# Designing a minibinder for TusC

The target was the sulfurtransferase complex subunit TusC from Pontibacterium.

Target sequence: MPDKKKVLIINRRAPYGRSNARDSLDVALTCGVFEMPISILFADDGVFQLIGNHQAGDIGQKNLSANLAALPMYDIDQLFVCTESLNTHGLTFDSLEHSATQLDQTAIQQLIQDHDVVLTF

Starting binder sequence: SREEGLRALEKALKNPKGIYRKNREKIVEVAKSMSEDEFVKELRKLGISPARAAGIYVLLLAQ

The two are predicted to dock like this:
């Protein structure tokens, strides 16, 4: 087993109006710089980070979507989304603009247990 | 040595061409020499938000 610590970032906030999504993204990219394996879970309002925003006045959402699409270039391709959170918000998995694996609550608990460092934004 | 470590960290965060790998020990050691509050204060001088700085601190302490 590598000695590298595994990092899980949990995004719980929508991309609107607050810096949480941007701060989370910056930390995720920093994991790539530090060569730390990383997974990202989108849950609660965080699931809105994975859908497109077609509003002309939402420049921040367009920048976030482009940055999320770039994550594989940094070897960050383990993205997960909470199925219950999608259902609560009336969103379908097929409406997401980014690749992610759906997880139920049991799988989320296992995901958390599988990581050494858990950061929530 | 603190100043040198912080400068190496700044370069690594801006230029991901192996700068962290070359300076890992120096960068990790400077983070470990500080409290979280001190570290966040220093990174704020570099324009890094408190939340991002705290996240970076946790990552560096995890090695």
């Amino acid at each position: 087993m590598p000695d590298k610590k595994k990092v899980l970032i949990i995004n719980r906030r929508a991309p609107y109006g607050r810096s949480n999504a941007r701060d989370s993204l910056d930390v995720a990219l920093t994991c790539g710089v530090f060569e730390m394996p990383i997974s990202i879970l989108f849950a609660d309002d965080g699931v809105f980070q994975l859908i497109g925003n077609h509003q002309a006045g939402d420049i921040g959402q367009k920048n976030l979507s482009a940055n999320l699409a770039a994550l594989p270039m940094y070897d960050i391709d383990q993205l997960f989304v909470c199925t219950e959170s999608l259902n609560t918000h009336g969103l379908t998995f097929d409406s997401l603009e980014h690749s992610a694996t759906q997880l139920d609550q049991t799988a989320i608990q296992q995901l958390i247990q599988d990581h050494d460092v858990v950061l929530t934004f | 040595s603190r100043e040198e470590g912080l400068r190496a960290l700044e370069k690594a965060l801006k230029n991901p061409k192996g700068i962290y790998r070359k300076n890992r020990e120096k960068i990790v050691e400077v983070a470990k020499s500080m409290s979280e509050d001190e570290f966040v204060k220093e990174l704020r001088k570099l324009g890094i938000s408190p939340a991002r700085a705290a996240g970076i601190y946790v990552l560096l302490l995890a090695q």

All structures and binding changes described here were predicted by a computational model, and none was measured.

## The hydrophobic surface around target Phe34

The first variant, Ala12Tyr/Leu59Phe, was expected to reduce affinity greatly. Binder Ala12, in helix 1, had only grazed target Val33, whereas Leu59, in helix 4, had nestled among target Val7, Cys31, Phe34, Met36 and Leu119. With both side chains enlarged, the model found no reliable binding arrangement. Crowding was a plausible cause, but either mutation could have been responsible.

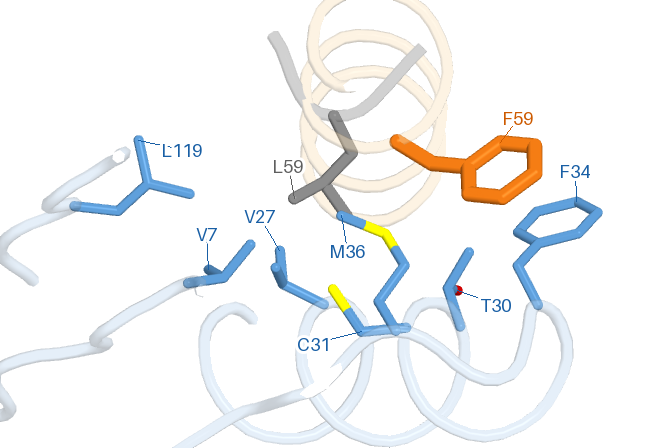
Leu59Phe among target Val7, Cys31, Phe34, Met36 and Leu119, with the old side chain in gray, the new one in orange and target residues in blue. Only one of the repeated predictions is pictured each time, with dashes for its possible hydrogen bonds; a bond that most other predictions lack is treated as absent in the text.

Tyr20Phe, in helix 2, gave a predicted gain. The binder's ring lay against target Val33 and Phe34 both before and after, so the contacts alone did not explain the difference. Tyrosine's hydroxyl is costly to shield from water unless it finds a partner, and removing it may have suited these nonpolar neighbors. This variant became the baseline, the best design so far, on which further mutations were made.

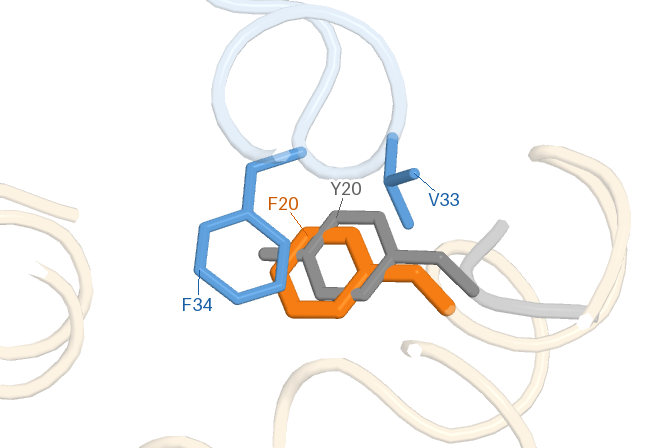
Tyr20Phe beside target Val33 and Phe34.

Leu59Phe on its own produced a large predicted loss. Where the binder's leucine had fitted between target Val7, Cys31, Phe34, Met36 and Leu119, phenylalanine left no dependable model of the complex. This mutation was therefore damaging even without Ala12Tyr. Both side chains are hydrophobic, which suggested that the pocket could not accommodate a larger, rigid ring.

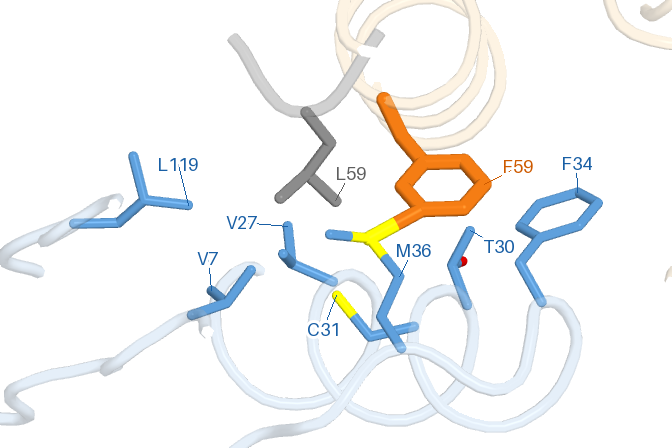
Leu59Phe with target Val7, Val27, Thr30, Cys31, Phe34, Met36 and Leu119.

Val58Met/Leu60Met, on either side of that leucine, was expected to hurt substantially. Binder position 58 still touched target Leu119, and position 60 still touched target Phe34. Flexible methionines lose more freedom on binding than branched side chains do, which may have mattered, but the unchanged contacts neither explained the loss nor assigned it to one mutation.

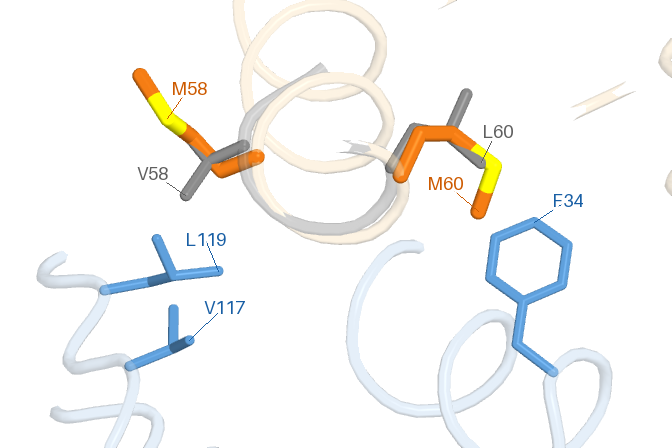
Val58Met/Leu60Met near target Phe34, Val117 and Leu119.

## The target helix from Asp23 to Thr30

Arg52Tyr, in helix 4, was expected to enhance affinity. The binder's arginine had rested on target Asp26 and Val27 and formed a salt bridge with Asp26. Tyrosine gave up the bridge, kept the packing and added a hydrogen bond to target Thr30. An exposed salt bridge often contributes little because water competes for both charges, so a ring with a well-placed hydroxyl may have been the better fit. The mutation entered the baseline.

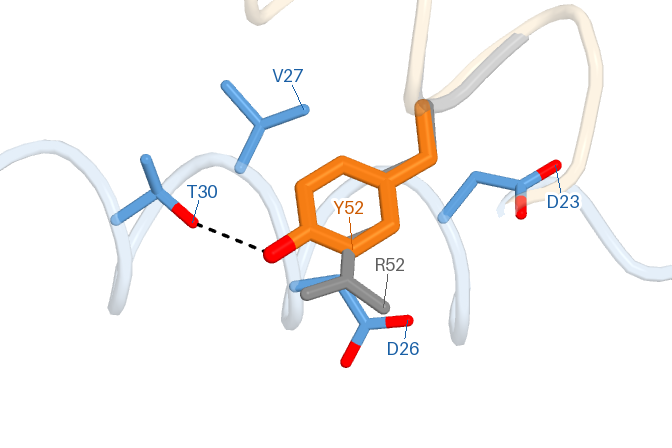
Arg52Tyr facing target Asp23, Asp26, Val27 and Thr30.

## Target Phe34 and the strand carrying Leu119

Phe20Leu/Leu60Phe brought a large predicted loss. In the baseline, both binder residues met target Phe34, and Phe20 also reached target Val33. Exchanging the ring and the branched chain preserved the binder's composition, yet no trustworthy complex emerged. Shape at each site apparently mattered, although the two effects could not be separated.

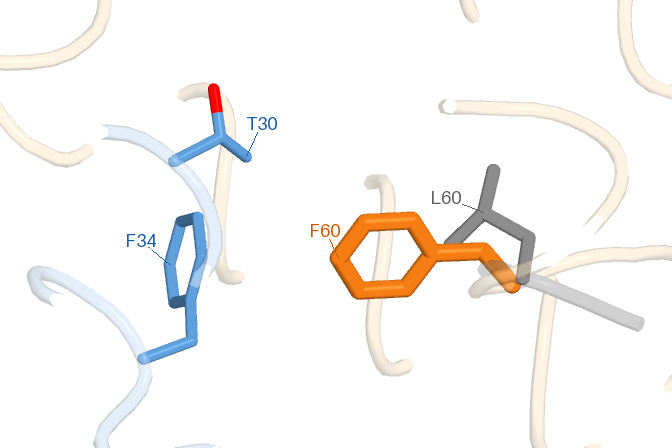
Leu60Phe near target Thr30 and Phe34.

Val58Ile left predicted affinity essentially unchanged. Isoleucine leaned on target Leu119 as the binder's valine had, and its extra carbon found no new partner. The position seemed to tolerate a slightly larger branched side chain without benefiting from it, and the baseline kept valine.

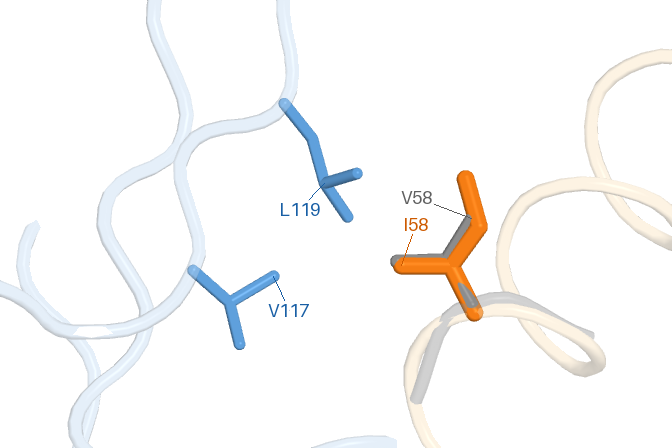
Val58Ile beside target Val117 and Leu119.

Pro16Asp/Val58Tyr was expected to help. Both positions actually loosened their contacts: binder Asp16, in a loop, only brushed target Val33 where proline had packed against it, and binder Tyr58 scarcely reached target Leu119. Elsewhere, binder Lys17 settled against target Val33, and binder Gln63 formed a hydrogen bond to the backbone of target Phe34. The gain may thus have come from a small adjustment in how the binder sat. Neither mutation could be credited alone, and both were carried forward.

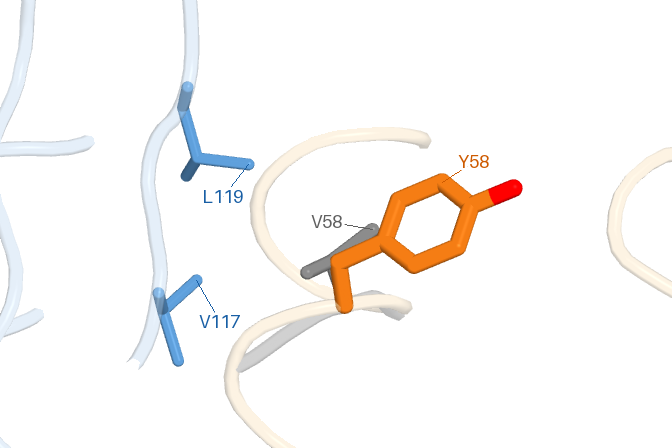
Val58Tyr near target Val117 and Leu119.

## The contacts with target Thr30, Val33 and Phe34

For Phe20Tyr/Tyr52Gln, the predicted loss was large. Binder position 20 regained its hydroxyl and stayed against target Val33 and Phe34. Binder Gln52 still met target Asp26 and Val27 but made no hydrogen bond to Thr30, and the bond from binder Gln63 to the target backbone also vanished. The result agreed with the earlier preferences for Phe20 and Tyr52, without showing how much each replacement cost.

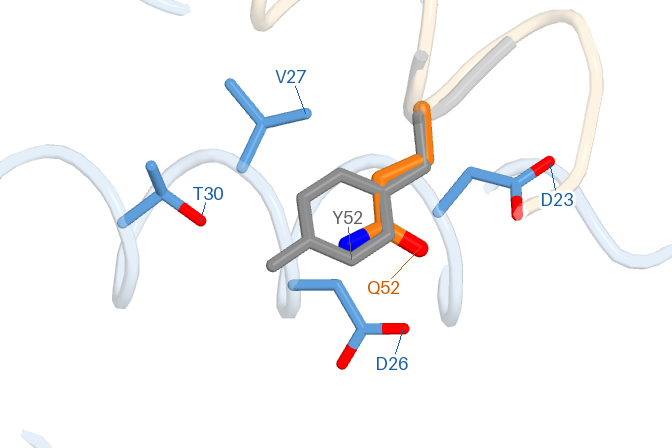
Tyr52Gln with target Asp23, Asp26, Val27 and Thr30.

Phe20Ile was expected to reduce affinity sharply. Isoleucine still touched target Val33 and Phe34, but binder Leu9 and Ile56 lost contact with Phe34, and Gln63 lost its backbone hydrogen bond. New contacts from binder Tyr52 to target Asp23 and from binder Leu59 to target Val27 did not compensate. The flat ring at position 20 probably helped to organize the whole cluster around target Phe34.

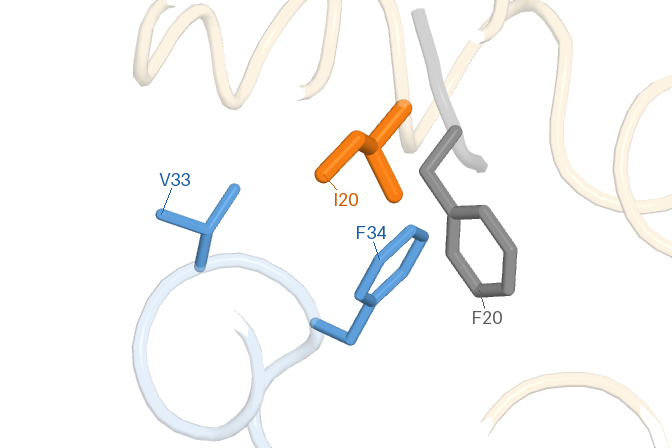
Phe20Ile beside target Val33 and Phe34.

## The pocket at target Val7 and its surroundings

Leu59Ile was expected to hurt, though less severely than phenylalanine at this site. The binder's isoleucine kept target Cys31, Phe34, Met36 and Leu119 as neighbors but no longer reached Val7. Binder Phe20 also slipped off target Val33, while binder Gln63 came to rest on target Met36. Isoleucine has leucine's volume but branches closer to the backbone, so the pocket appeared to select for shape as well as size.

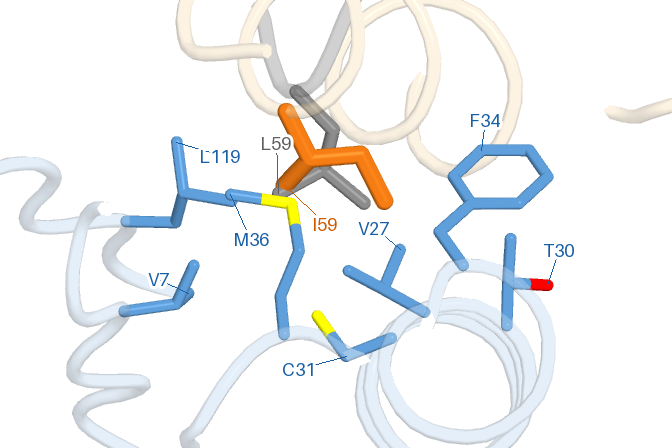
Leu59Ile among target Val7, Cys31, Phe34, Met36 and Leu119.

Leu9Tyr/Phe20Trp led to a large predicted loss. Binder Leu9, in helix 1, and Phe20 had both pressed against target Phe34, and with bulkier residues at these sites the binder could not be placed with confidence. The cluster may have been overfilled, though the variant did not reveal by which side chain.

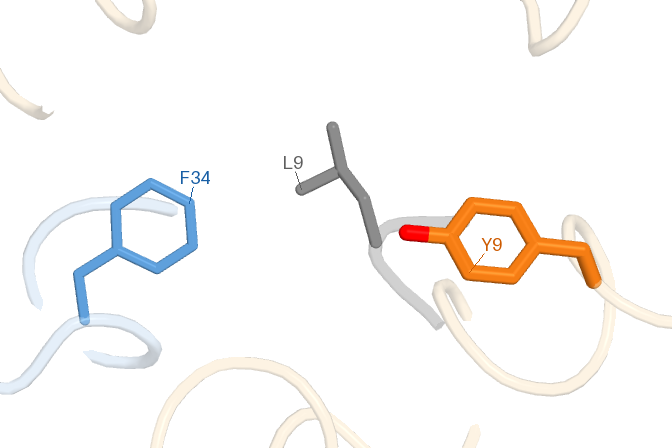
Leu9Tyr beside target Phe34, with the variant laid onto the earlier design's pose.

## The polar contacts at target Asp26, Thr30 and Glu35

Tyr52Arg/Ala62Arg was expected to hurt considerably. Binder Arg52 recovered the salt bridge with target Asp26 but gave up Val27 and the hydrogen bond to Thr30. Binder Ala62, in helix 4, had touched target Lys5; arginine instead lay against target Val117 and hydrogen-bonded to the backbone of Asp116. The bond from binder Gln63 disappeared too. Arginine had already fared worse than tyrosine at position 52, so the effect of Ala62Arg itself remained unclear.

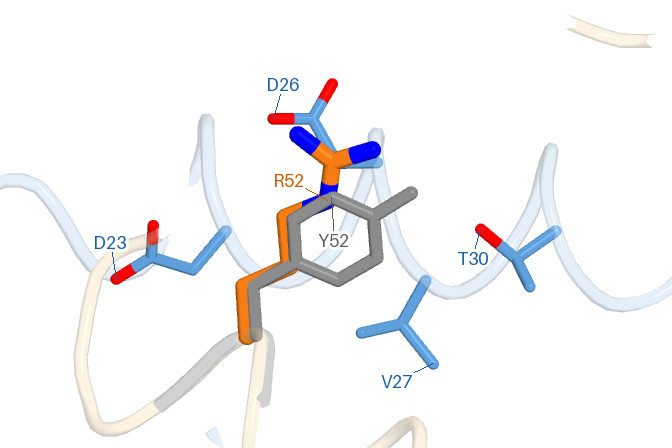
Tyr52Arg facing target Asp23, Asp26, Val27 and Thr30.

Tyr52Phe produced a large predicted loss. It removed only the hydroxyl with which the binder's tyrosine had bonded to target Thr30, yet no convincing complex remained. That hydrogen bond probably helped hold the ring over target Asp26 and Val27. The same chemical change had been favorable at binder position 20, where the hydroxyl had no such partner on the target.

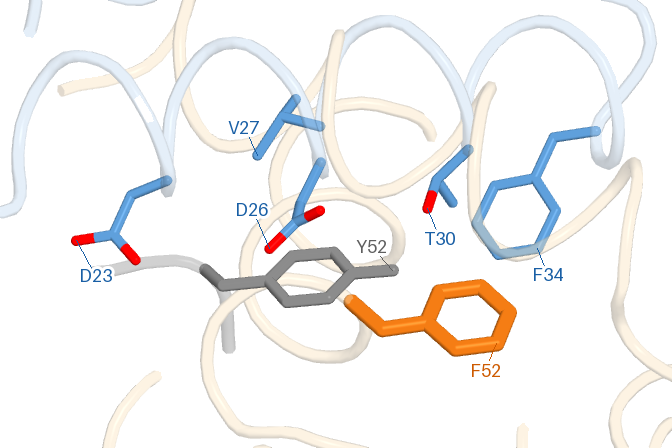
Tyr52Phe near target Asp23, Asp26, Val27 and Thr30, with the variant laid onto the earlier design's pose.

Arg21Ile, in helix 2, was expected to reduce affinity markedly. The binder's arginine had lain along target Glu35 and formed a salt bridge with it; isoleucine met target Val33 and Phe34 instead. Binder Leu9 also lost target Phe34, while binder Tyr52 picked up target Asp23. Unlike the bridge at position 52, this charge pair was traded away at a cost, perhaps because it helped to position the helix.

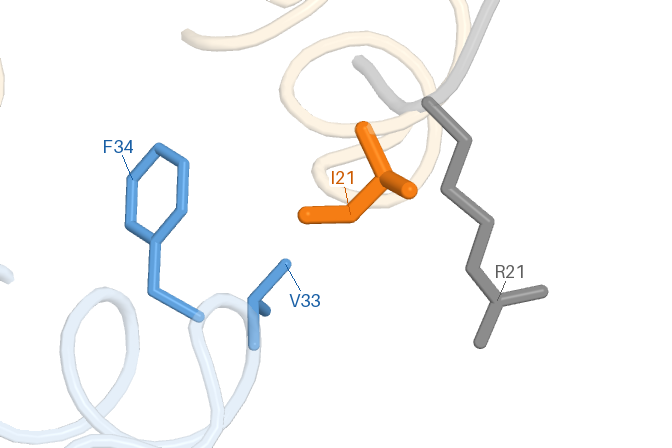
Arg21Ile near target Val33 and Phe34, with the old binder laid onto the new pose.

## The pocket between target Cys31 and Leu119

Leu59Gln gave a large predicted loss. The binder's leucine had been surrounded by target Val7, Cys31, Phe34, Met36 and Leu119, and with glutamine no credible binding arrangement was found. Although similar in size, glutamine carries a polar amide, which would probably have shed its water without finding good partners in this pocket.

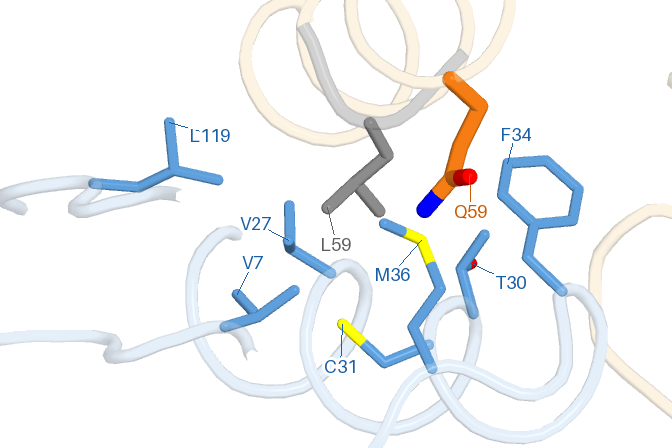
Leu59Gln among target Val7, Cys31, Phe34, Met36 and Leu119, with the variant laid onto the earlier design's pose.

## What TusC wants from a binder

The best design carried Pro16Asp/Tyr20Phe/Arg52Tyr/Val58Tyr. Its interface was modelled with confidence, and it showed a large predicted gain over the starting binder.

Final binder sequence: SREEGLRALEKALKNDKGIFRKNREKIVEVAKSMSEDEFVKELRKLGISPAYAAGIYYLLLAQ

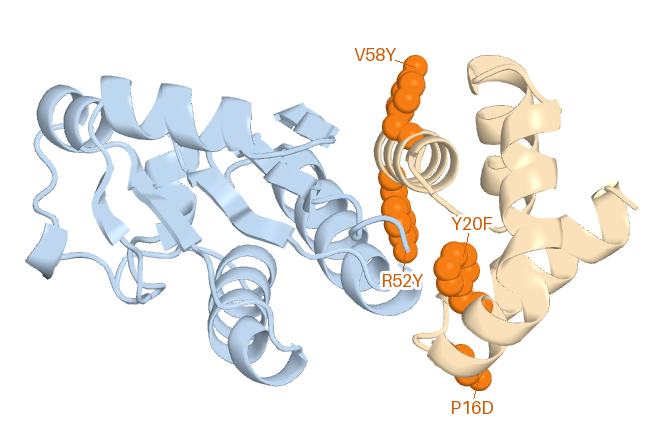
The whole final complex, with the target in pale blue, the binder in pale orange and the side chains that differ from the start as orange spheres.

The predictions favored a closely fitted hydrophobic cluster around target Phe34, built from binder Leu9, Leu13, Phe20, Ile56, Leu59 and Leu60. Binder position 59 did best with leucine, which reached target Val7, and position 20 with phenylalanine.

Around that cluster, the model favored polar groups with specific partners: binder Tyr52 with target Thr30, and binder Arg21 with target Glu35. The final model also paired binder Arg24 with target Glu35, binder Ser49 with target Asp23, and binder Gln63 with the backbone of target Phe34, though those binder residues were never varied. Binder position 58 was more forgiving, accepting isoleucine or, together with Asp16, tyrosine.

The changes to avoid, according to the predictions, were a ring, an amide or earlier branching at binder position 59, isoleucine in place of Phe20 or Arg21, added bulk at positions 9 and 20 together, and loss of the Tyr52 hydroxyl.